Researcher: How does a small protein hold on to an exposed strand edge, where backbone groups need hydrogen-bond partners and oily side chains lie alongside? That is the problem posed by this DUF4279 domain-containing protein from an unclassified Pseudomonas.

The target sequence: MINKKYYIVSAIYAKGDNLNPEEVSSALRLTPTETRSKGALKFLPNGEEIVAPIGLWELREESYSESLDEFIVELIRKYHLIGERKSSLSSVEEFFLDLFISVVSYSDTDTNLVFTLRPDTIVKMNEIGIPIKFTINISADG

The starting 64-residue minibinder: MKGKKSITFVLTKDEDGKIFLEVTLNGTDEYATFEWNPEEQEFELISKSDDADFVLSIFNKMFN

Folding the sequences together gives this model.
């Protein structure tokens, strides 16, 4: 069996009007790559102001993997995603895992690409108790 | 025709602990929604758009 290679952008998101990023970092024992508070100002190059509509805590990384099953299981382990999250996350209104997956090893037809998730992997994904969104991009090179 | 296709899967759990998977072909109205059967360890189709052939094809390749 030939393993497929994946380029994966993963992100853990926590959002909330009253989100406290330090509280989220401490509760998860993780260091975010980006945080912002609701109401924070950002100026676009054209002079327009954008006001952050909600507080955000984001831990984003990019990596390559030969197996979605192994990547997801390792991601769950290293980010401590299984377990109850207590009242220290009460300011978090939305908390989810987002995976953006690009297949980087394929034939000339993307209909021949095989990617699977085993049932035991899905059981582990179900144990984290937060929504998981994953998007798979299929490129057809002519 | 030729080009990129983007398929999004959203795995969620409702208040009763039931697990759902929604599969969407981005940029279209095409979708299929499944419920997880823990005894059989498989997703079972519960709803879909009128034309769902592509998302069902991708689902089958991913979870066959």

Modeller: Every structure and binding effect here is computed, and none of these binders has been made or tested. The binder's first strand pairs with target residues Ile132 to Ile138, while its helix rests against target Phe115 to Leu117.

Researcher: In the first round, does T8R/V10L/L11E/K13E do anything to binding?

Modeller: Yes, it is predicted to weaken it greatly, leaving no reliable pose. Binder Leu11 lay against target Met125 and Ile132, an unwelcoming spot for glutamate's charge. Binder Thr8 also hydrogen-bonded to target Thr135, so blame may be shared.

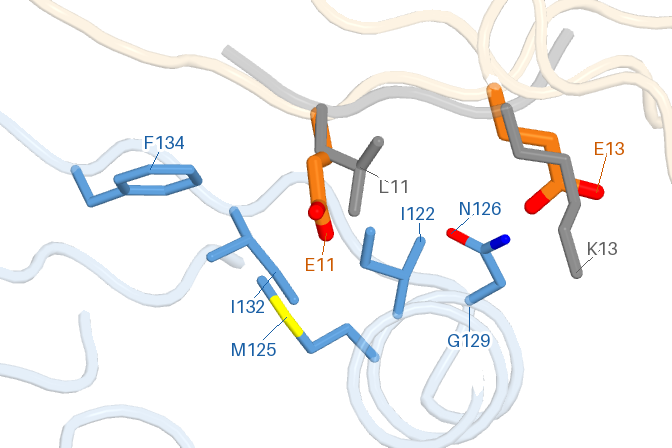
L11E and K13E laid onto the earlier pose near target Met125, Asn126 and Ile132, with old side chains gray, new ones orange and target residues blue. Here and below, any dashes link polar atoms that lie close in one sampled model; the text goes by what most predictions agree on, which may be fewer bonds.

Researcher: Does K2I/F9K make the binder less effective?

Modeller: Yes, far less in the prediction, which finds no trustworthy placement. Binder Lys2 had no stable contact, whereas Phe9 nestled against target Phe134 and Ile136. Burying a charge there is the likelier problem.

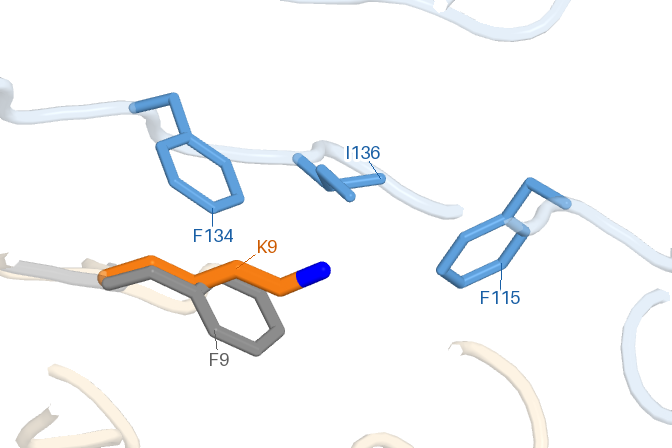
F9K laid onto the earlier pose beside target Phe115, Phe134 and Ile136.

Researcher: Does K4S/K5R/I19T/F43Y make the association less stable?

Modeller: No, it is predicted to be more stable, and this becomes the working design. Binder Phe43 leaned on target Ile122; tyrosine instead hydrogen-bonds to target Asn126, from which binder residue 19 withdraws. Binder Trp36 gains contact with target Val123 and Asn126. At the other end, binder Arg5 keeps the backbone bond to target Ile138, and Ser4 only grazes the surface. The new hydrogen bond plausibly helps, but no mutation is isolated.

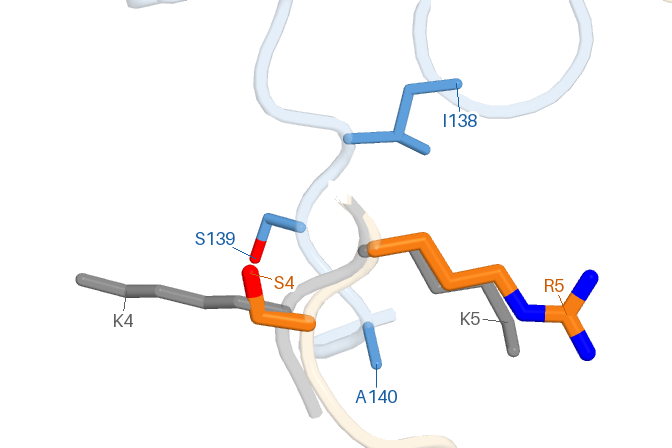
K5R and K4S near target Ile138, Ser139 and Ala140.

Researcher: Is M1I/K2A/F9T/L11R an improvement on that?

Modeller: No, it is a large predicted step backward. Binder Thr9 keeps its backbone bond but loses the packing against target Phe134 and Ile136. Binder Arg11 gives up target Met125 and bonds to the backbone of Ile128 and Ile130, apparently poor compensation for the lost nonpolar contact. The first two binder residues scarcely touch the target.

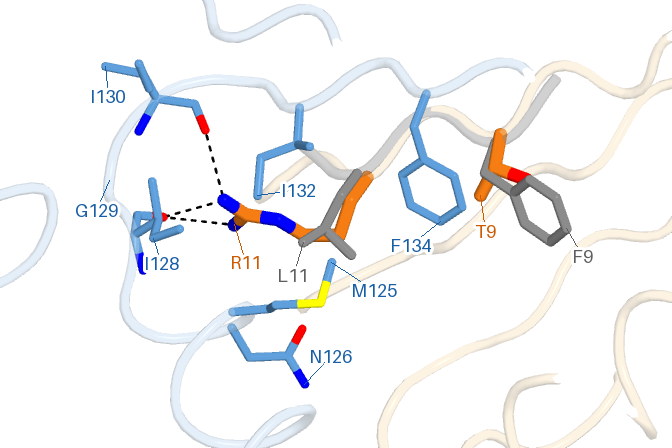
L11R and F9T with target Met125, Ile128, Ile130, Ile132 and Phe134.

Researcher: Is F63H likely to gain or lose affinity?

Modeller: It is expected to lose affinity. Binder Phe63 covered target Leu117 and Ile122, but the smaller, more polar histidine retains only Ile122. Binder Lys61 and Met62 also lose contacts, suggesting that the phenyl ring helps seat the end of the helix.

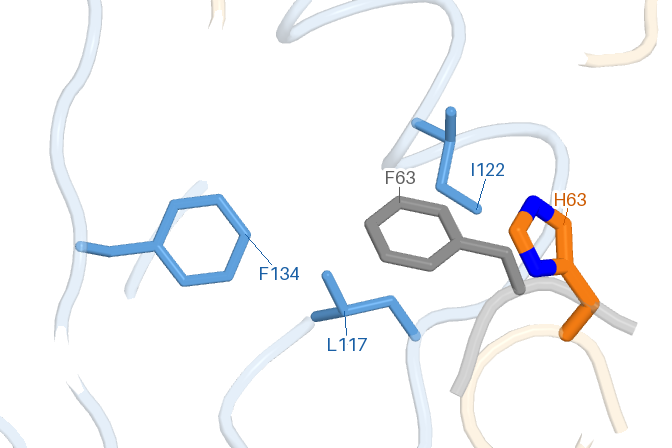
F63H beside target Leu117, Ile122 and Phe134.

Researcher: Does K2I/F9Y affect binding at all?

Modeller: Yes, it weakens predicted binding. Binder Tyr9 keeps phenylalanine's contacts with target Phe134 and Ile136, and residue 2 stays peripheral, so the contacts don't explain it. Putting a hydroxyl in oily surroundings may be the cost.

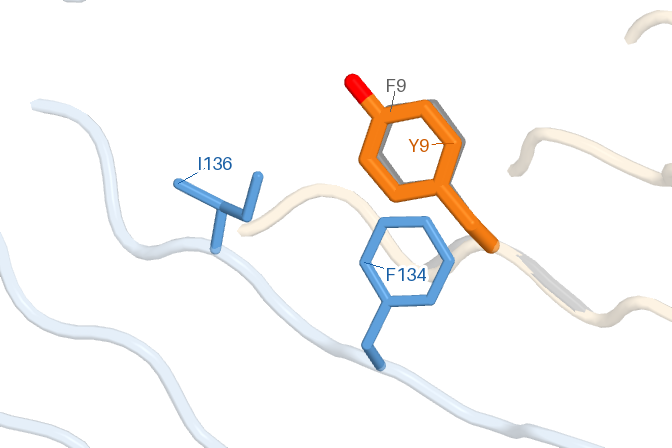
F9Y against target Phe134 and Ile136.

Researcher: Does V10I/D51G leave the binder less effective?

Modeller: No, it is modelled as about equally effective, and the working design stands. Binder residue 10 only brushes target Ile132 and Lys133 with either side chain, and loop residue 51 has no lasting contact.

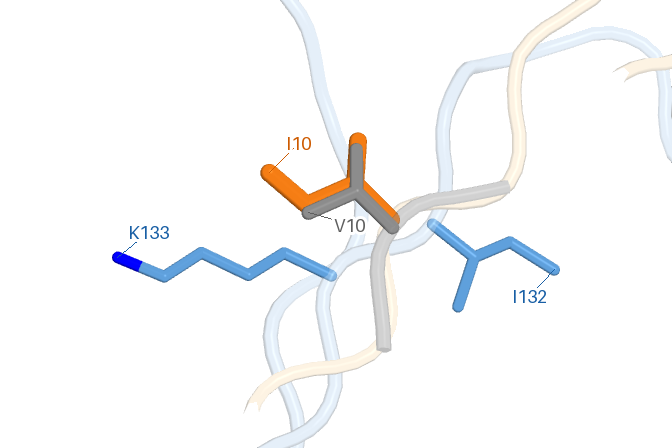
V10I near target Ile132 and Lys133.

Researcher: Does L11W/T19E/Q41G/K61F destabilize the association?

Modeller: Yes, severely in the prediction, with no dependable pose. Tryptophan may be too bulky for binder Leu11's place beside target Met125 and Ile132. But binder Gln41 touched target Val123, and Lys61 touched Val114 and bonded to Thr116, so several contacts are disturbed together.

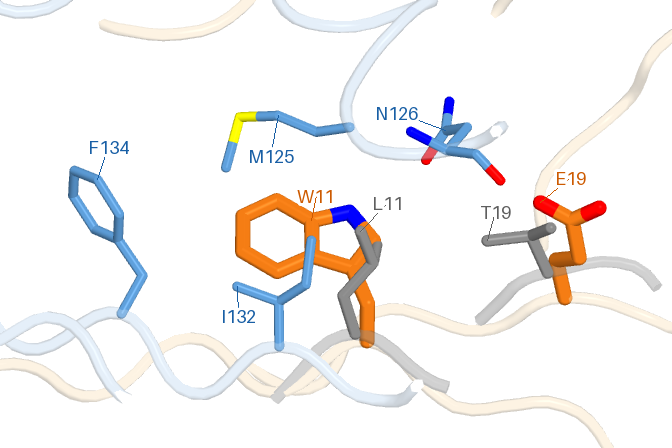
L11W and T19E near target Met125, Asn126, Ile132 and Phe134.

Researcher: Does I7V/I58V improve on the working design?

Modeller: No, it is predicted to be on par and is not kept. Binder Val7 preserves the backbone bond to target Ile136 and the contact with Ile138, while binder residue 58 shifts from target Val114 to Ile138. Both positions seem able to spare a carbon.

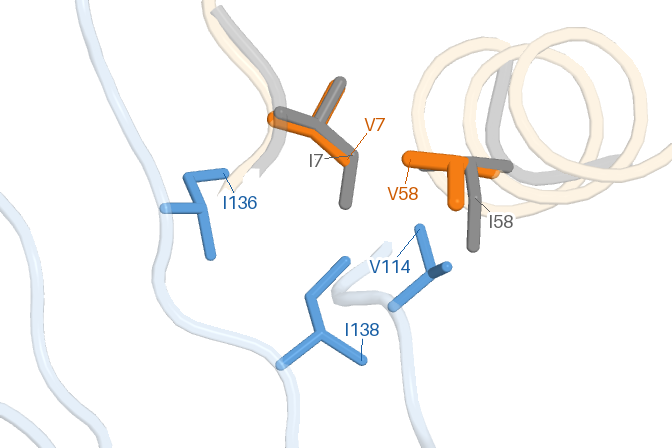
I7V and I58V with target Val114, Ile136 and Ile138.

Researcher: How do you assess the affinity of V10I/L11Y/T19S/K61F?

Modeller: A large loss is predicted, without a credible pose. V10I was tolerated earlier, and binder Thr19 only skimmed target Asn126. That points toward tyrosine crowding binder Leu11's niche, or phenylalanine disturbing binder Lys61's contacts with target Val114 and Thr116. The two cannot be separated.

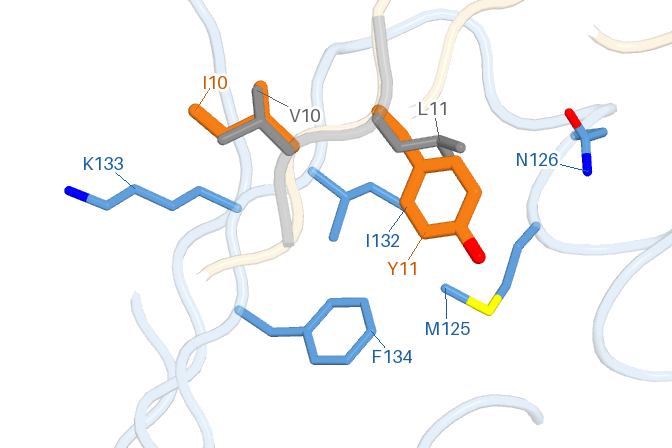
L11Y and V10I near target Met125, Ile132, Lys133 and Phe134.

Researcher: Does I7V/V10I do anything to binding?

Modeller: Not really; it is computed to be neutral and is set aside. Binder Val7 still bonds to target Ile136 but loses its packing on Ile138, which binder Ile58 picks up. Binder Ile10 remains marginal.

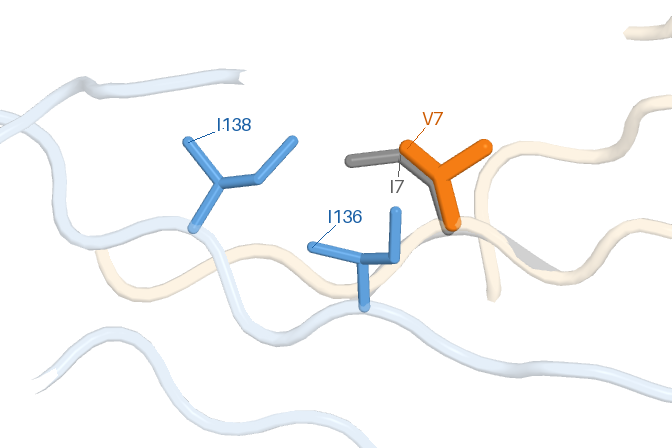
I7V beside target Ile136 and Ile138.

Researcher: Does M1K/F9L/W36H/M62V render the binder less effective?

Modeller: Yes, less effective by prediction. Binder Met62 reached target Phe134 and Ile136, while the shorter valine keeps only Phe115 and Leu117. Binder His36 hydrogen-bonds to target Asn126 but abandons tryptophan's contacts with Ile122 and Val123. Binder Leu9 retains its partners and residue 1 hardly touched the target, so lost coverage at 36 and 62 is a reasonable explanation.

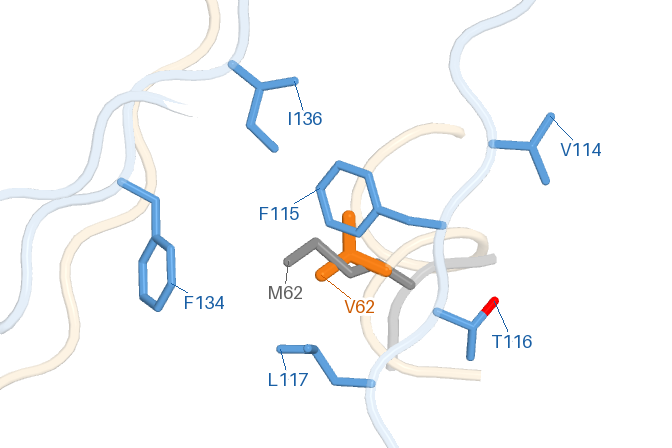
M62V with target Phe115, Leu117, Phe134 and Ile136.

Researcher: Is the association less stable with L11F/F63S?

Modeller: Yes, it is modelled as much less stable. Binder Ser63 loses target Ile122 and scarcely reaches Leu117, echoing the histidine result. Binder Phe11 adds target Phe134 to leucine's partners, but binder Phe9 loses Ile136, so the extra bulk may displace a neighbour.

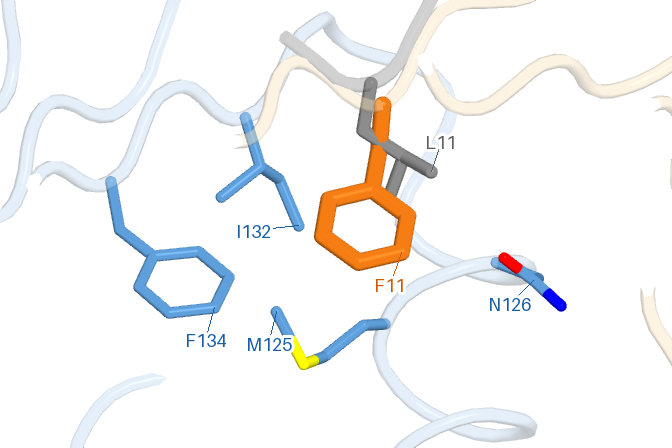
L11F near target Met125, Ile132 and Phe134.

Researcher: Is S47D an improvement?

Modeller: No, it is on par in the prediction and is not carried forward. Neither serine nor aspartate at binder position 47 makes steady contact, so the added charge probably has little to act on.

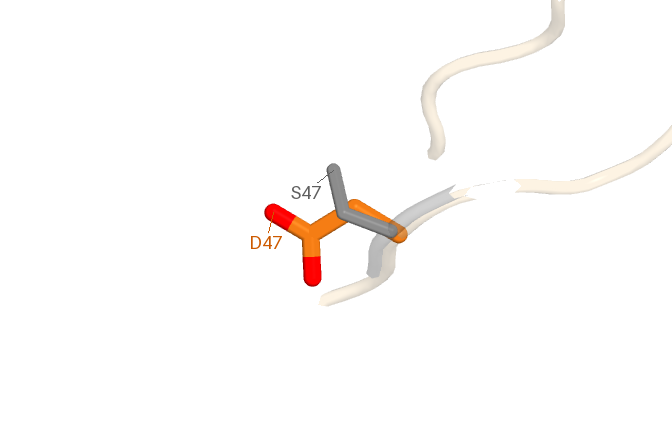
S47D, with no target residue close enough to be drawn.

Researcher: Is K13M likely to gain or lose affinity?

Modeller: It is predicted to gain, and it joins the working design. Binder Lys13 hydrogen-bonded to the backbone of target Asn126. Methionine gives that up and lies across the target loop of Gly129, Ile130 and Pro131. A flexible nonpolar chain seems to suit this surface better than a charge whose hydrogen bond must compete with water.

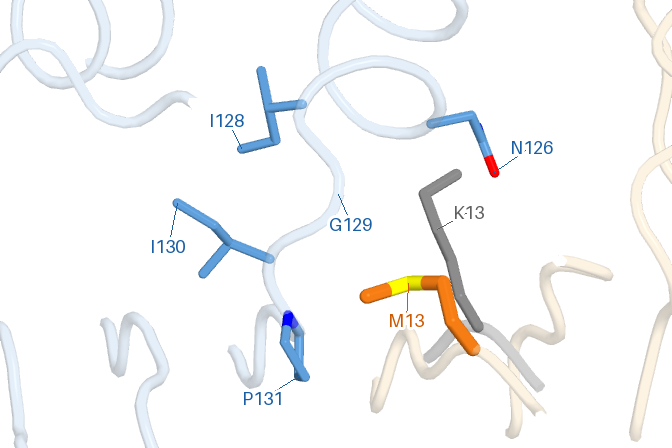
K13M with target Asn126, Gly129, Ile130 and Pro131.

Researcher: Does S4I/T8N/F9M/L11V have any effect on binding?

Modeller: Yes, predicted binding weakens. Binder Asn8 loses threonine's bond to target Thr135 and its contact with Lys133, and binder Val11 falls short of target Met125. Binder Met9 keeps its partners and Ile4 gains target Asn137, apparently without making up the difference.

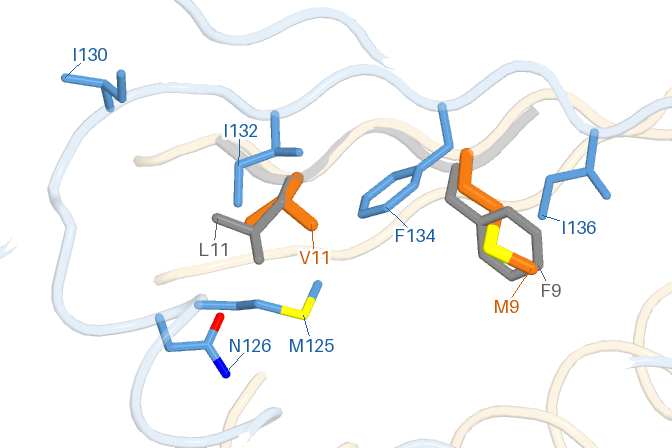
L11V and F9M near target Met125, Ile132, Phe134 and Ile136.

Researcher: Does F9S make the binder less effective?

Modeller: Yes, it is expected to be far less effective. Binder Ser9 still bonds to and touches target Phe134, but loses Ile136, and binder Met62 loses its packing on target Leu117. This lone mutation suggests that strand pairing cannot make up for a missing hydrophobic anchor.

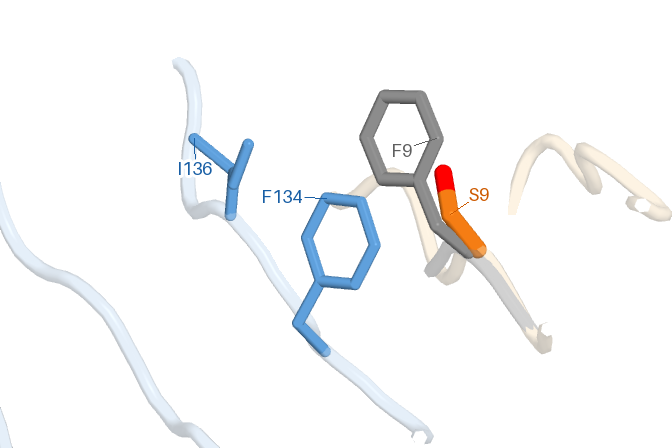
F9S beside target Phe134 and Ile136.

Researcher: Does I7V/V23A make the association less stable?

Modeller: No, the computed association is more stable, and both mutations enter the working design. Binder Val7 keeps its bond to target Ile136, and residue 23 has no steady contact before or after. Elsewhere, binder Leu21 gains target Phe134 and Ile58 gains Ile138, while Ser6 trades a hydrogen bond for packing on target Asn137. I7V appeared in neutral variants earlier, so Ala23 may let the binder settle differently, though it is never tried alone.

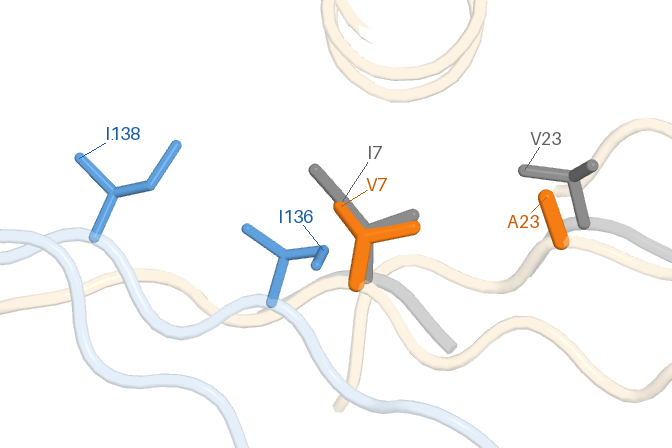
I7V and V23A, with target Ile136 and Ile138.

Researcher: Is V10I/S47D an improvement on that design?

Modeller: No, it is predicted to be about level, so neither mutation stays. Binder Ile10 grazes target Ile132 and Lys133 just as valine did, and residue 47 still makes no steady contact.

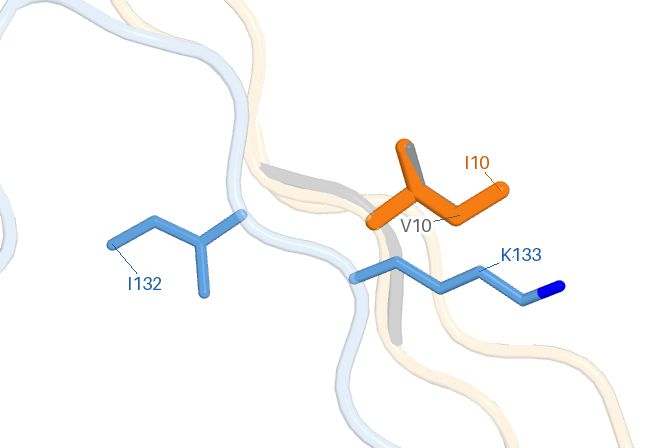
V10I alongside target Ile132 and Lys133.

Researcher: Which design comes out best overall?

Modeller: The one carrying K4S/K5R/I7V/K13M/I19T/V23A/F43Y, which has a confidently modelled interface and far better predicted binding than the start.

Its sequence: MKGSRSVTFVLTMDEDGKTFLEATLNGTDEYATFEWNPEEQEYELISKSDDADFVLSIFNKMFN

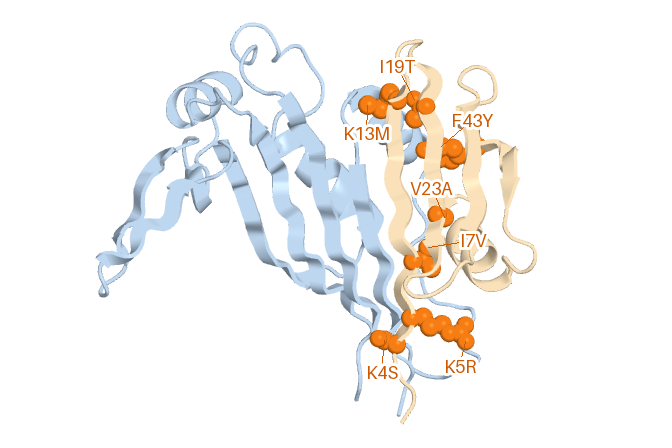
The final complex, with the target pale blue, the binder pale orange and side chains that differ from the start as orange spheres.

Researcher: What does this target want from a binder?

Modeller: The predictions favor a strand whose backbone, at binder positions 5, 7, 9 and 11, pairs with target Ile138, Ile136, Phe134 and Ile132, backed by well-fitted nonpolar side chains. On the binder, that means phenylalanine at 9 against target Phe134 and Ile136, leucine at 11 against Met125 and Ile132, and methionine at 13 over the Gly129 to Pro131 loop. Binder Met62 and Phe63 supply reach and a hydrophobic ring around target Leu117.

The favored design also has binder Trp36 covering the target helix, with Thr8 and Tyr43 hydrogen-bonding to target Thr135 and Asn126, though none of these is changed alone. Binder positions 7, 10 and 47 tolerate the modest swaps tried. The predictions argue against small, polar or charged residues at 9 and 63 and, less directly, against shortening 62 or making 11 charged, shorter or aromatic.